Interviewer: What is the target, and where does the binder sit?

Designer: It is YitW from Bacilli, annotated as an N-6 adenine-specific DNA methylase, possibly just one domain. The binder, a nanobody, is modelled against an acidic helix, a neighbouring strand and a later helical stretch.

Interviewer: The target sequence is: MKKISKDELLEDDVLGQLEKVIDPELGIDIVNLGLIYNISCHDAKCLITMTLTIMGCPLSDWLSQEIIAKVTALDGIDECEINLVWEPVWTTDKMSRYAKLFLGIHG

The starting nanobody is: QLQLVESGGGLVQAGGSMRLSCAASGFILIYNIGWHRQAPGKQRELVAKIYRRYTDYDDSVKGRFTISRDNTKNTVYLQMNSLKVEDTAVYYCAATRDYNSDEYDYWGQGTQVTVSS

Folding the sequences together gives this model.
């Protein structure tokens, strides 16, 4: 039986903090929107791999600062880096069922 | 789309142990992942589920089965101990983005577990 590592527990806590980051235009958090592609924590550094709903859109300073502030508020995280990617391309299928219902999106 | 592949099934004697693996094609921390089983002539039933650090079990397997996750390998495990003949079934791994839902969107093709007396 494999024990949950300290880094895995931190990754779980990071996901919880990211659920508090609300997209201001859509009114729903960036996790339910399906924007988070990976969370990797190692040696008190956390790397967030994410995308945006529109390909090529720049990550706003506000969103970047909000993510970093929420993540680095956790004990055990000294540094947060954001890796903005466009592969795989975001589609509405990446949204949770809750998010689709909230936004009135039909599959 | 998330792809799930189960492995580790086979024949085991009652009282034995077996570990099933569910390999995912992508990041699994955001998913509620459940192990389900279907015995011949019976409806498929949820056996164990994991979302982040929270786990839950069907009463029939509580204390005998343990679900766990390895984020670095994108893999979920089901450790089955003290196996009984009634645990014989095809075991399926399934995932959903909705942490409070028992309705799963992505399914593996299943792995057979046969417990002999």
């Amino acid at each position: 039986m494999k024990k949950i590592s300290k880094d895995e527990l931190l990754e779980d806590d990071v996901l919880g903090q990211l659920e508090k980051v609300i997209d201001p235009e859509l009114g729903i958090d960036i996790v339910n929107l399906g924007l988070i592609y990976n969370i990797s924590c190692h040696d008190a550094k956390c790397l967030i791999t994410m995308t945006l709903t529109i390909m090529g859109c720049p990550l706003s300073d506000w969103l970047s600062q909000e993510i970093i502030a929420k993540v680095t508020a956790l004990d055990g995280i000294d540094e947060c880096e954001i890796n903005l990617v466009w592969e795989p391309v975001w589609t509405t299928d990446k949204m949770s069922r809750y998010a689709k219902l909230f936004l009135g999106i039909h599959g | 789309q998330l792809q799930l592949v189960e492995s580790g099934g086979g024949l085991v004697q009652a009282g034995g142990s077996m570990r099933l693996s569910c390999a995912a094609s992508g990041f699994i921390l955001i998913y509620n992942i459940g192990w389900h089983r279907q015995a011949p002539g019976k409806q498929r039933e949820l056996v164990a589920k994991i979302y982040r650090r929270y786990t839950d079990y069907d009463d029939s397997v509580k204390g005998r089965f343990t679900i766990s996750r390895d984020n670095t390998k994108n893999t979920v495990y089901l450790q089955m101990n003290s196996l009984k003949v009634e645990d014989t079934a095809v075991y399926y791994c399934a995932a959903t983005r909705d942490y409070n839902s028992d309705e799963y969107d992505y399914w593996g093709q299943g792995t057979q577990v046969t417990v002999s007396s």

How should we read the comparisons?

Designer: Structures and outcomes alike come from computed predictions, not measurements. Each step modifies the working design, the best so far, and only improvements are kept. Numbering is sequential along each chain, not by an antibody scheme.

Interviewer: What would you expect from N32L in the binder's CDR1 loop?

Designer: Stronger predicted binding, so it joins the working design. Neither residue steadily touches the target, which suggests an indirect effect. Binder R53 gains packing against target L9 and a backbone hydrogen bond to target D12. That aspartate also gains a salt bridge to binder R69, while losing its salt bridge and hydrogen bond with binder R52.

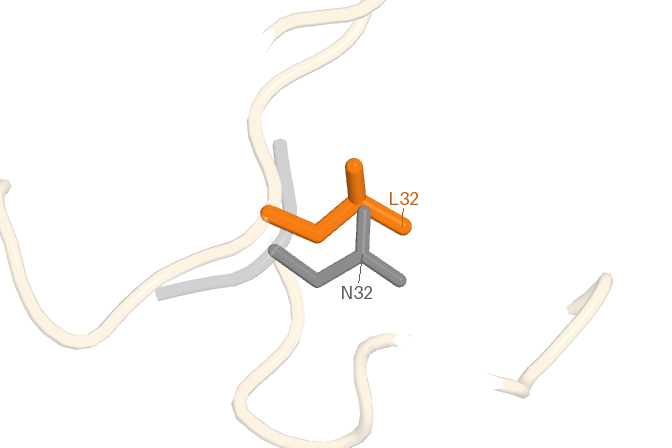
N32L, old side chain gray and new orange, with no target residue (blue in other close-ups) near enough to draw. These views use one predicted model apiece and draw its polar contacts as dashes; a bond that most other predictions lack is treated as absent in the text.

Interviewer: Is L29D better or worse than the working design?

Designer: Far worse, as modelled. This CDR1 leucine rests against target E11, D12 and L15. Aspartate probably brings repulsion beside those acids, and no reliable pose emerges.

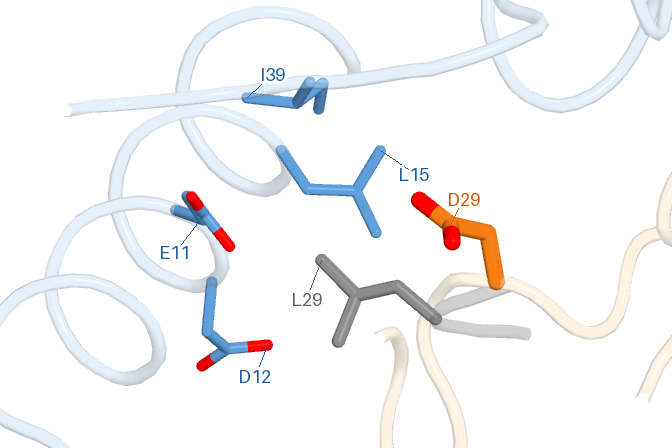
L29D with target E11, D12, L15 and I39.

Interviewer: What happens to binding with R52Y, in CDR2?

Designer: It is predicted to fall. Arginine lies against target D12 and L15 and pairs with E19. Neutral tyrosine cannot form that salt bridge, and in a different pose it hydrogen-bonds to target D23 and touches E25, L26 and L59.

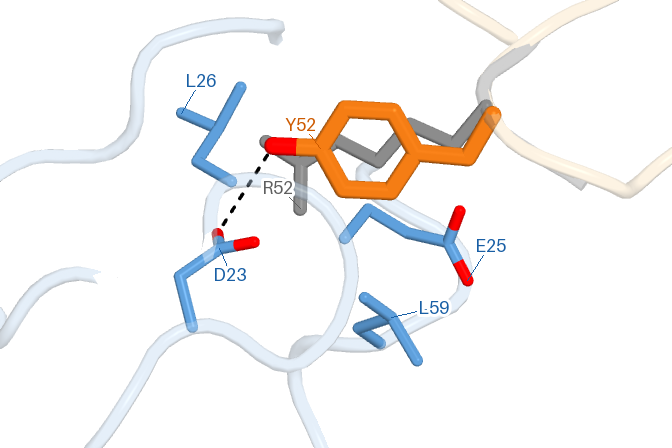
R52Y with target D23, E25, L26 and L59, the old binder overlaid on the new pose.

Interviewer: What would you expect from T96S, in CDR3?

Designer: Roughly unchanged predicted binding, so threonine stays. It only grazes target R97, whereas serine hydrogen-bonds to it. Binder R52 regains its polar links to target D12, but binder L29 and R53 lose contacts, perhaps cancelling the gains.

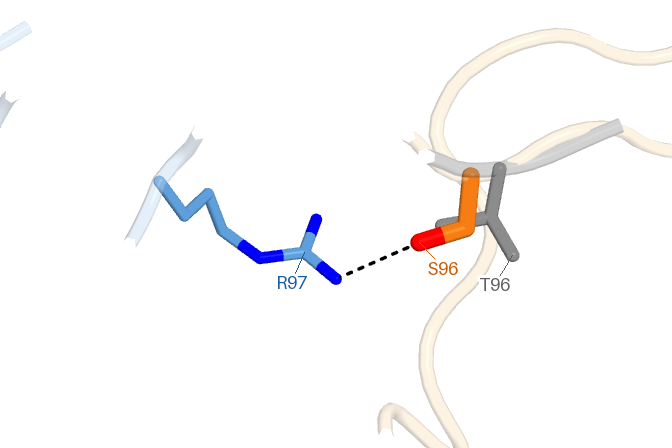
T96S with target R97.

Interviewer: How does R53K compare with the working design?

Designer: It is predicted to be far worse. This CDR2 arginine forms salt bridges with target D12 and D13, leans on L9 and hydrogen-bonds to its backbone. Lysine retains only the bond from its own backbone to target D12. Positive charge apparently cannot substitute for arginine's broad, hydrogen-bonding tip.

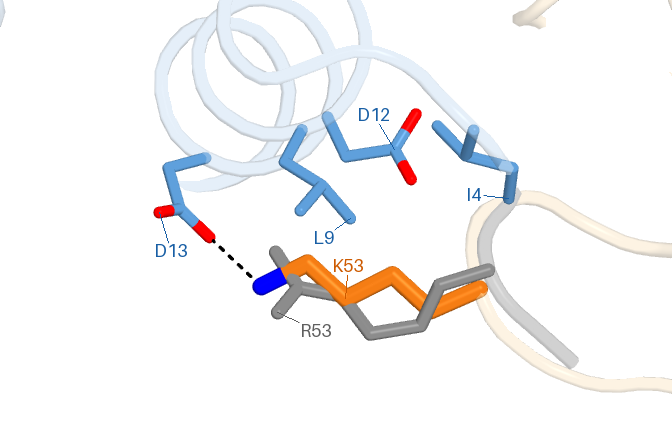
R53K with target I4, L9, D12 and D13.

Interviewer: What happens with R97H, in the binder's CDR3?

Designer: Predicted binding drops sharply. Binder R97 hydrogen-bonds to the backbone of target V31 and K94 and rests on S96. Histidine is probably too short to span them, and the binder's placement becomes uncertain.

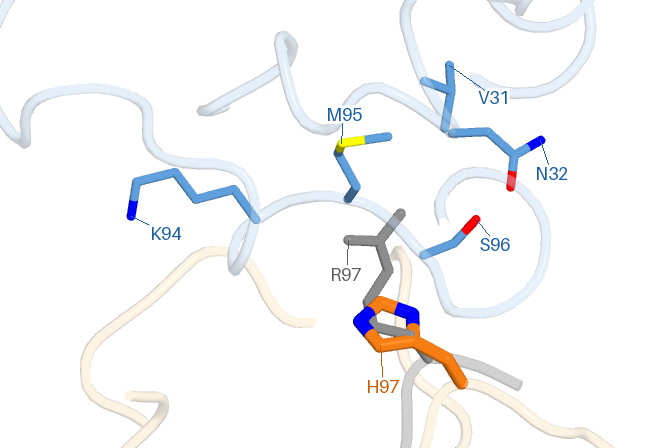
R97H overlaid on the earlier pose, with target V31, K94 and S96.

Interviewer: What would you expect from R52H/D105E?

Designer: Much weaker predicted binding, without a dependable pose. Both positions supply salt bridges, binder R52 to target E19 and CDR3's D105 to target R97. Histidine is mostly neutral and glutamate lengthens the acid, but this step cannot separate their effects.

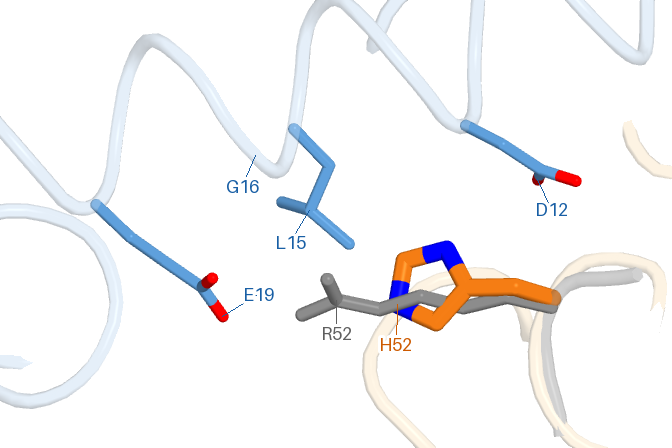
R52H overlaid on the earlier pose, with target D12, L15 and E19.

Interviewer: Is F27M/L29P better or worse?

Designer: Worse, by prediction. In CDR1, F27 covers the target strand at Y37, N38 and I39, while L29 meets the acidic helix. The variant sits differently, with both new residues against target L26 and methionine also against L103 and I105. Losing the ring or constraining the loop with proline could be responsible.

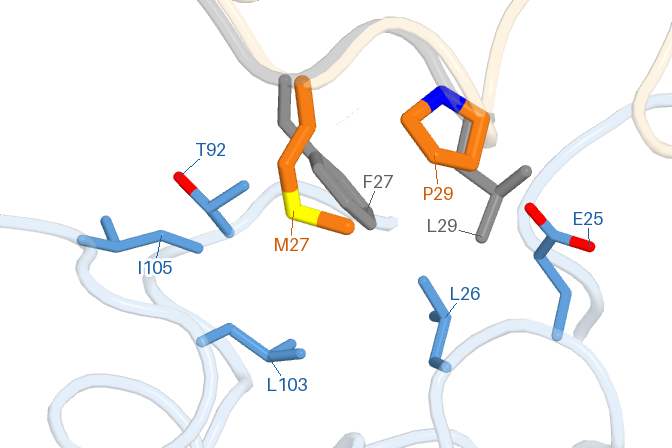
F27M/L29P with target L26, L103 and I105, the old binder overlaid on the new pose.

Interviewer: What happens with F27Y/I30V?

Designer: Modelled binding falls steeply, leaving no clear pose. Tyrosine adds a hydroxyl by the target strand, and valine shortens a side chain touching target L15. Either might spoil a close fit.

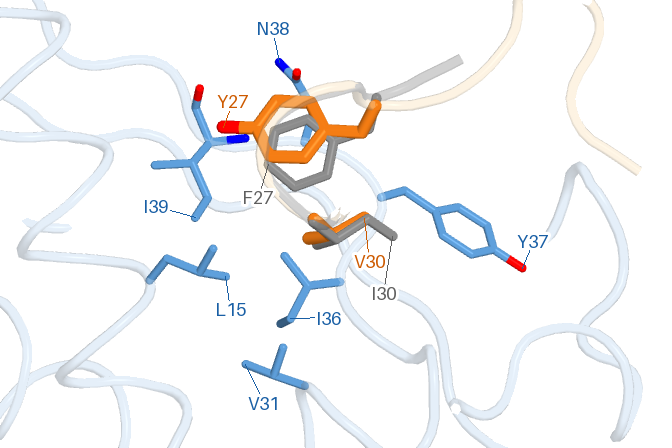
F27Y/I30V overlaid on the earlier pose, with target L15, Y37, N38 and I39.

Interviewer: What would you expect from R52T?

Designer: Much weaker binding is predicted, with no settled placement. Threonine is short and neutral, so it presumably cannot replace the salt bridge to target E19.

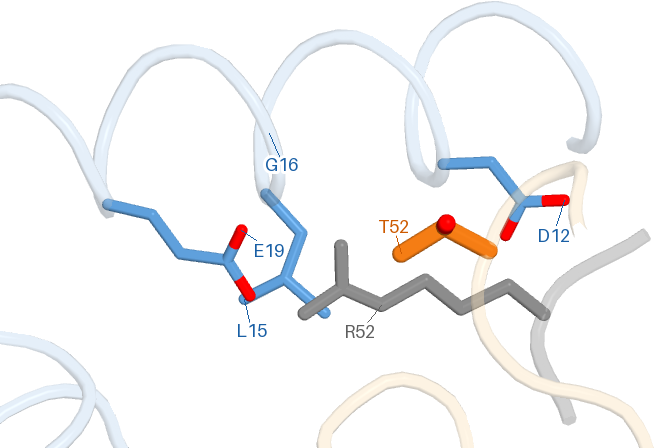
R52T with target D12, L15, G16 and E19.

Interviewer: How does R52H alone compare with the working design?

Designer: Far worse in the prediction, and the pose is unresolved. Histidine probably lacks the reach and charge for target E19. This replacement is damaging even without D105E, whose own effect remains unknown.

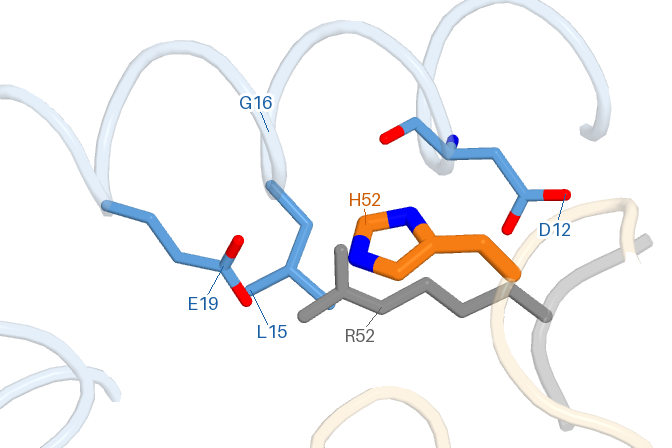
R52H with target D12, L15, G16 and E19.

Interviewer: What happens with R52F?

Designer: Computed binding goes down greatly. The ring lies against target E25 and L26 in another pose. Hydrophobic bulk seems insufficient where arginine offers both packing and charge.

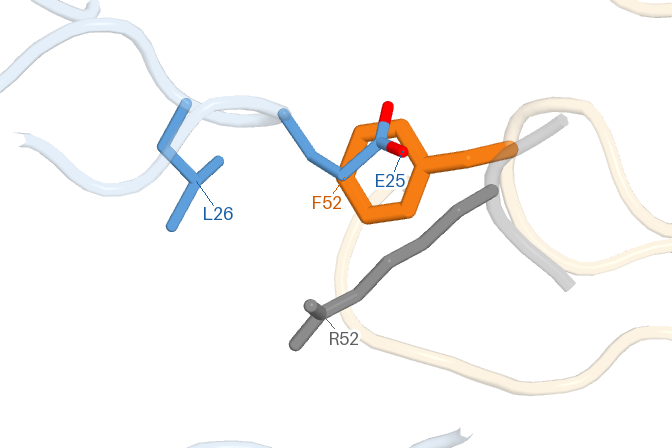
R52F with target E25 and L26, the old binder overlaid on the new pose.

Interviewer: What would you expect from I30Y?

Designer: Expect much weaker binding, with no trustworthy pose. Isoleucine makes a compact hydrophobic contact with target L15, and the larger tyrosine may not fit there.

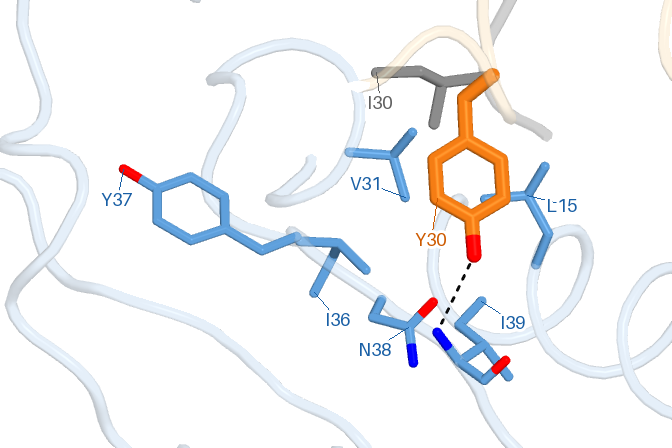
I30Y with target L15, V31, I36 and I39.

Interviewer: Is R97N/D105N better or worse?

Designer: Far worse, as computed, and the binder cannot be placed reliably. Asparagine probably falls short of the target backbone at V31 and K94, while neutralising binder D105 removes its charge pairing with target R97. Their separate costs are unknown.

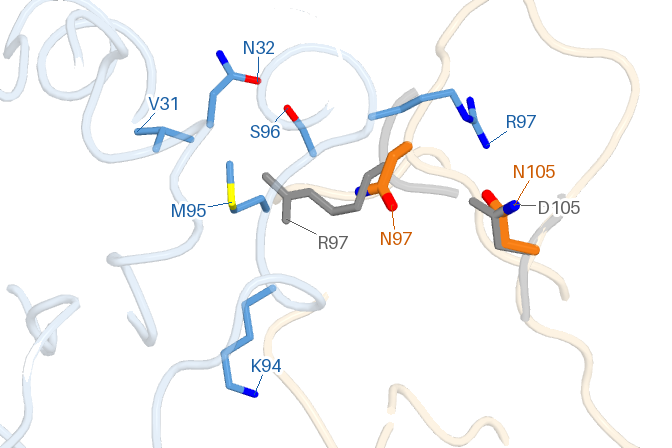
R97N/D105N overlaid on the earlier pose, with target V31, K94 and R97.

Interviewer: What happens with F27I?

Designer: Predicted binding declines heavily, and no convincing pose remains. Isoleucine is still hydrophobic, so the target strand from Y37 to I39 appears to prefer phenylalanine's flat ring to a branched chain.

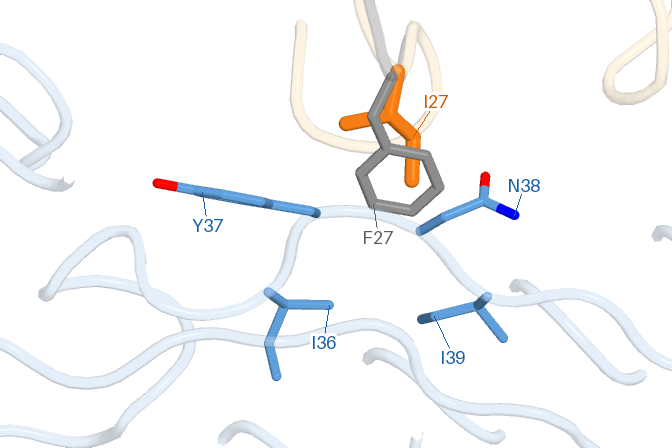
F27I overlaid on the earlier pose, with target I36, Y37, N38 and I39.

Interviewer: What would you expect from R97L/D98Q?

Designer: Much weaker modelled binding, with an uncertain pose. Leucine's side chain cannot hydrogen-bond to the target backbone, and glutamine lacks the charge that pairs binder D98 with target R97. Either loss in CDR3 could matter.

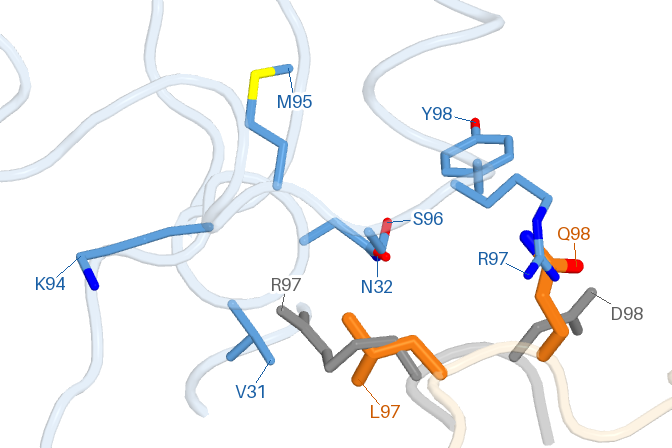
R97L/D98Q overlaid on the earlier pose, with target V31, K94 and R97.

Interviewer: How does R97A/D98E compare with the working design?

Designer: It is predicted to be far worse, again without a firm pose. Glutamate preserves the negative charge, while alanine removes the group reaching target V31 and K94. That suggests alanine is the problem, though this pair alone cannot show it.

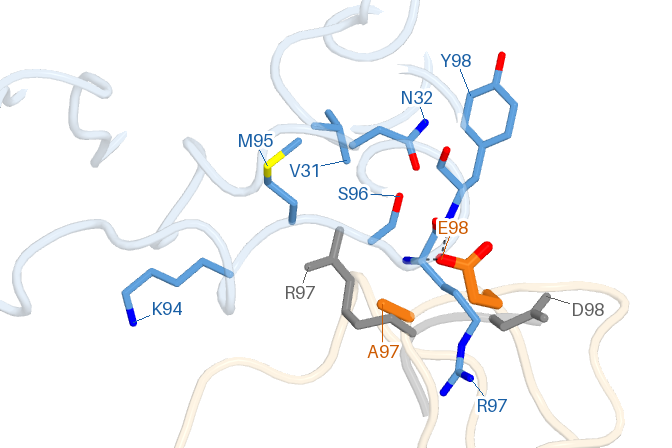
R97A/D98E with target V31, K94, S96 and R97.

Interviewer: What happens with D98E/Y104F?

Designer: Predicted binding goes up, and both replacements join the working design. Binder D98's salt bridge to target R97 gives way to E98 lying along that residue and hydrogen-bonding to its backbone, perhaps through longer reach. Binder position 104, also in CDR3, has no steady contact before or after, but could act indirectly, so neither replacement gets sole credit.

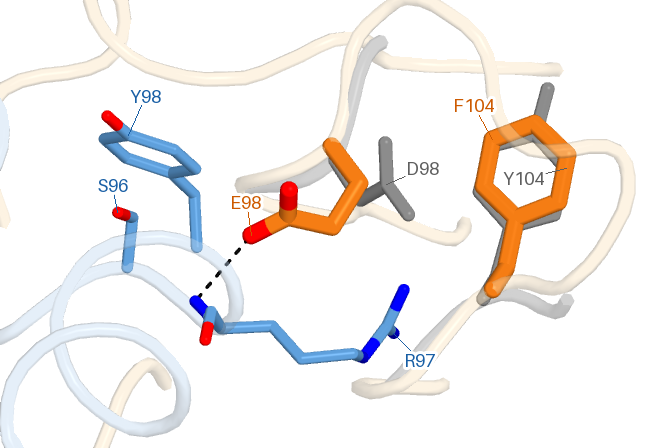
D98E/Y104F with target S96, R97 and Y98.

Interviewer: What would you expect from R97F in the binder?

Designer: Much weaker predicted binding, with no credible pose. Phenylalanine supplies bulk but no side-chain donors for the backbone of target V31 and K94, which probably explains the loss.

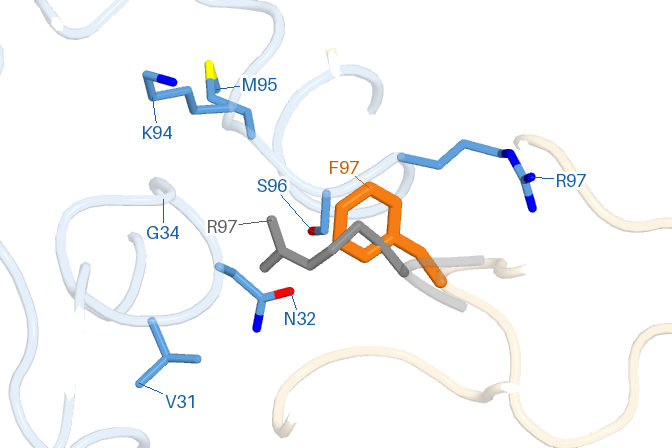
R97F overlaid on the earlier pose, with target V31, K94 and S96.

Interviewer: Which design is best overall?

Designer: N32L/D98E/Y104F, predicted to bind far better than the start, with moderate confidence in its interface. Its sequence is: QLQLVESGGGLVQAGGSMRLSCAASGFILIYLIGWHRQAPGKQRELVAKIYRRYTDYDDSVKGRFTISRDNTKNTVYLQMNSLKVEDTAVYYCAATREYNSDEFDYWGQGTQVTVSS

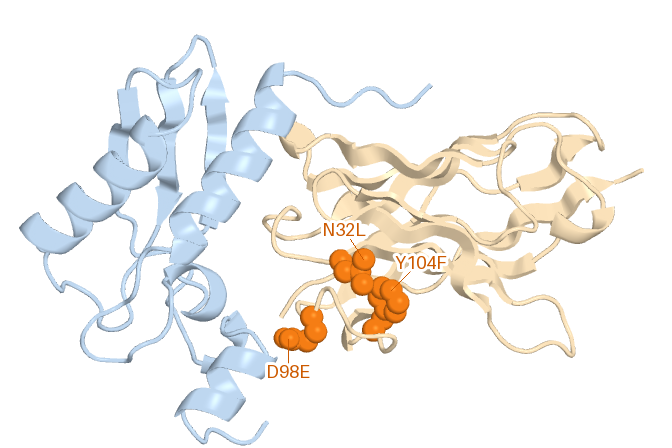
The final complex, target pale blue and binder pale orange, with side chains changed from the start as orange spheres.

Interviewer: So what does this target want from a binder?

Designer: The predictions favor arginines at binder positions 52 and 53, facing target E19, D12 and D13, and at 97, reaching the backbone of target V31 and K94. They favor binder F27 on the target strand, with aliphatic L29 and I30 against target L15. Binder acids E98 and D105 meet target R97, though neither is assessed alone. Binder L32 seems to help indirectly, and F104 is supported only together with E98.

They argue against shortening or neutralising those arginines, even using lysine at 53, and against an acid at binder position 29, a bulky ring at 30 or a branched chain at 27.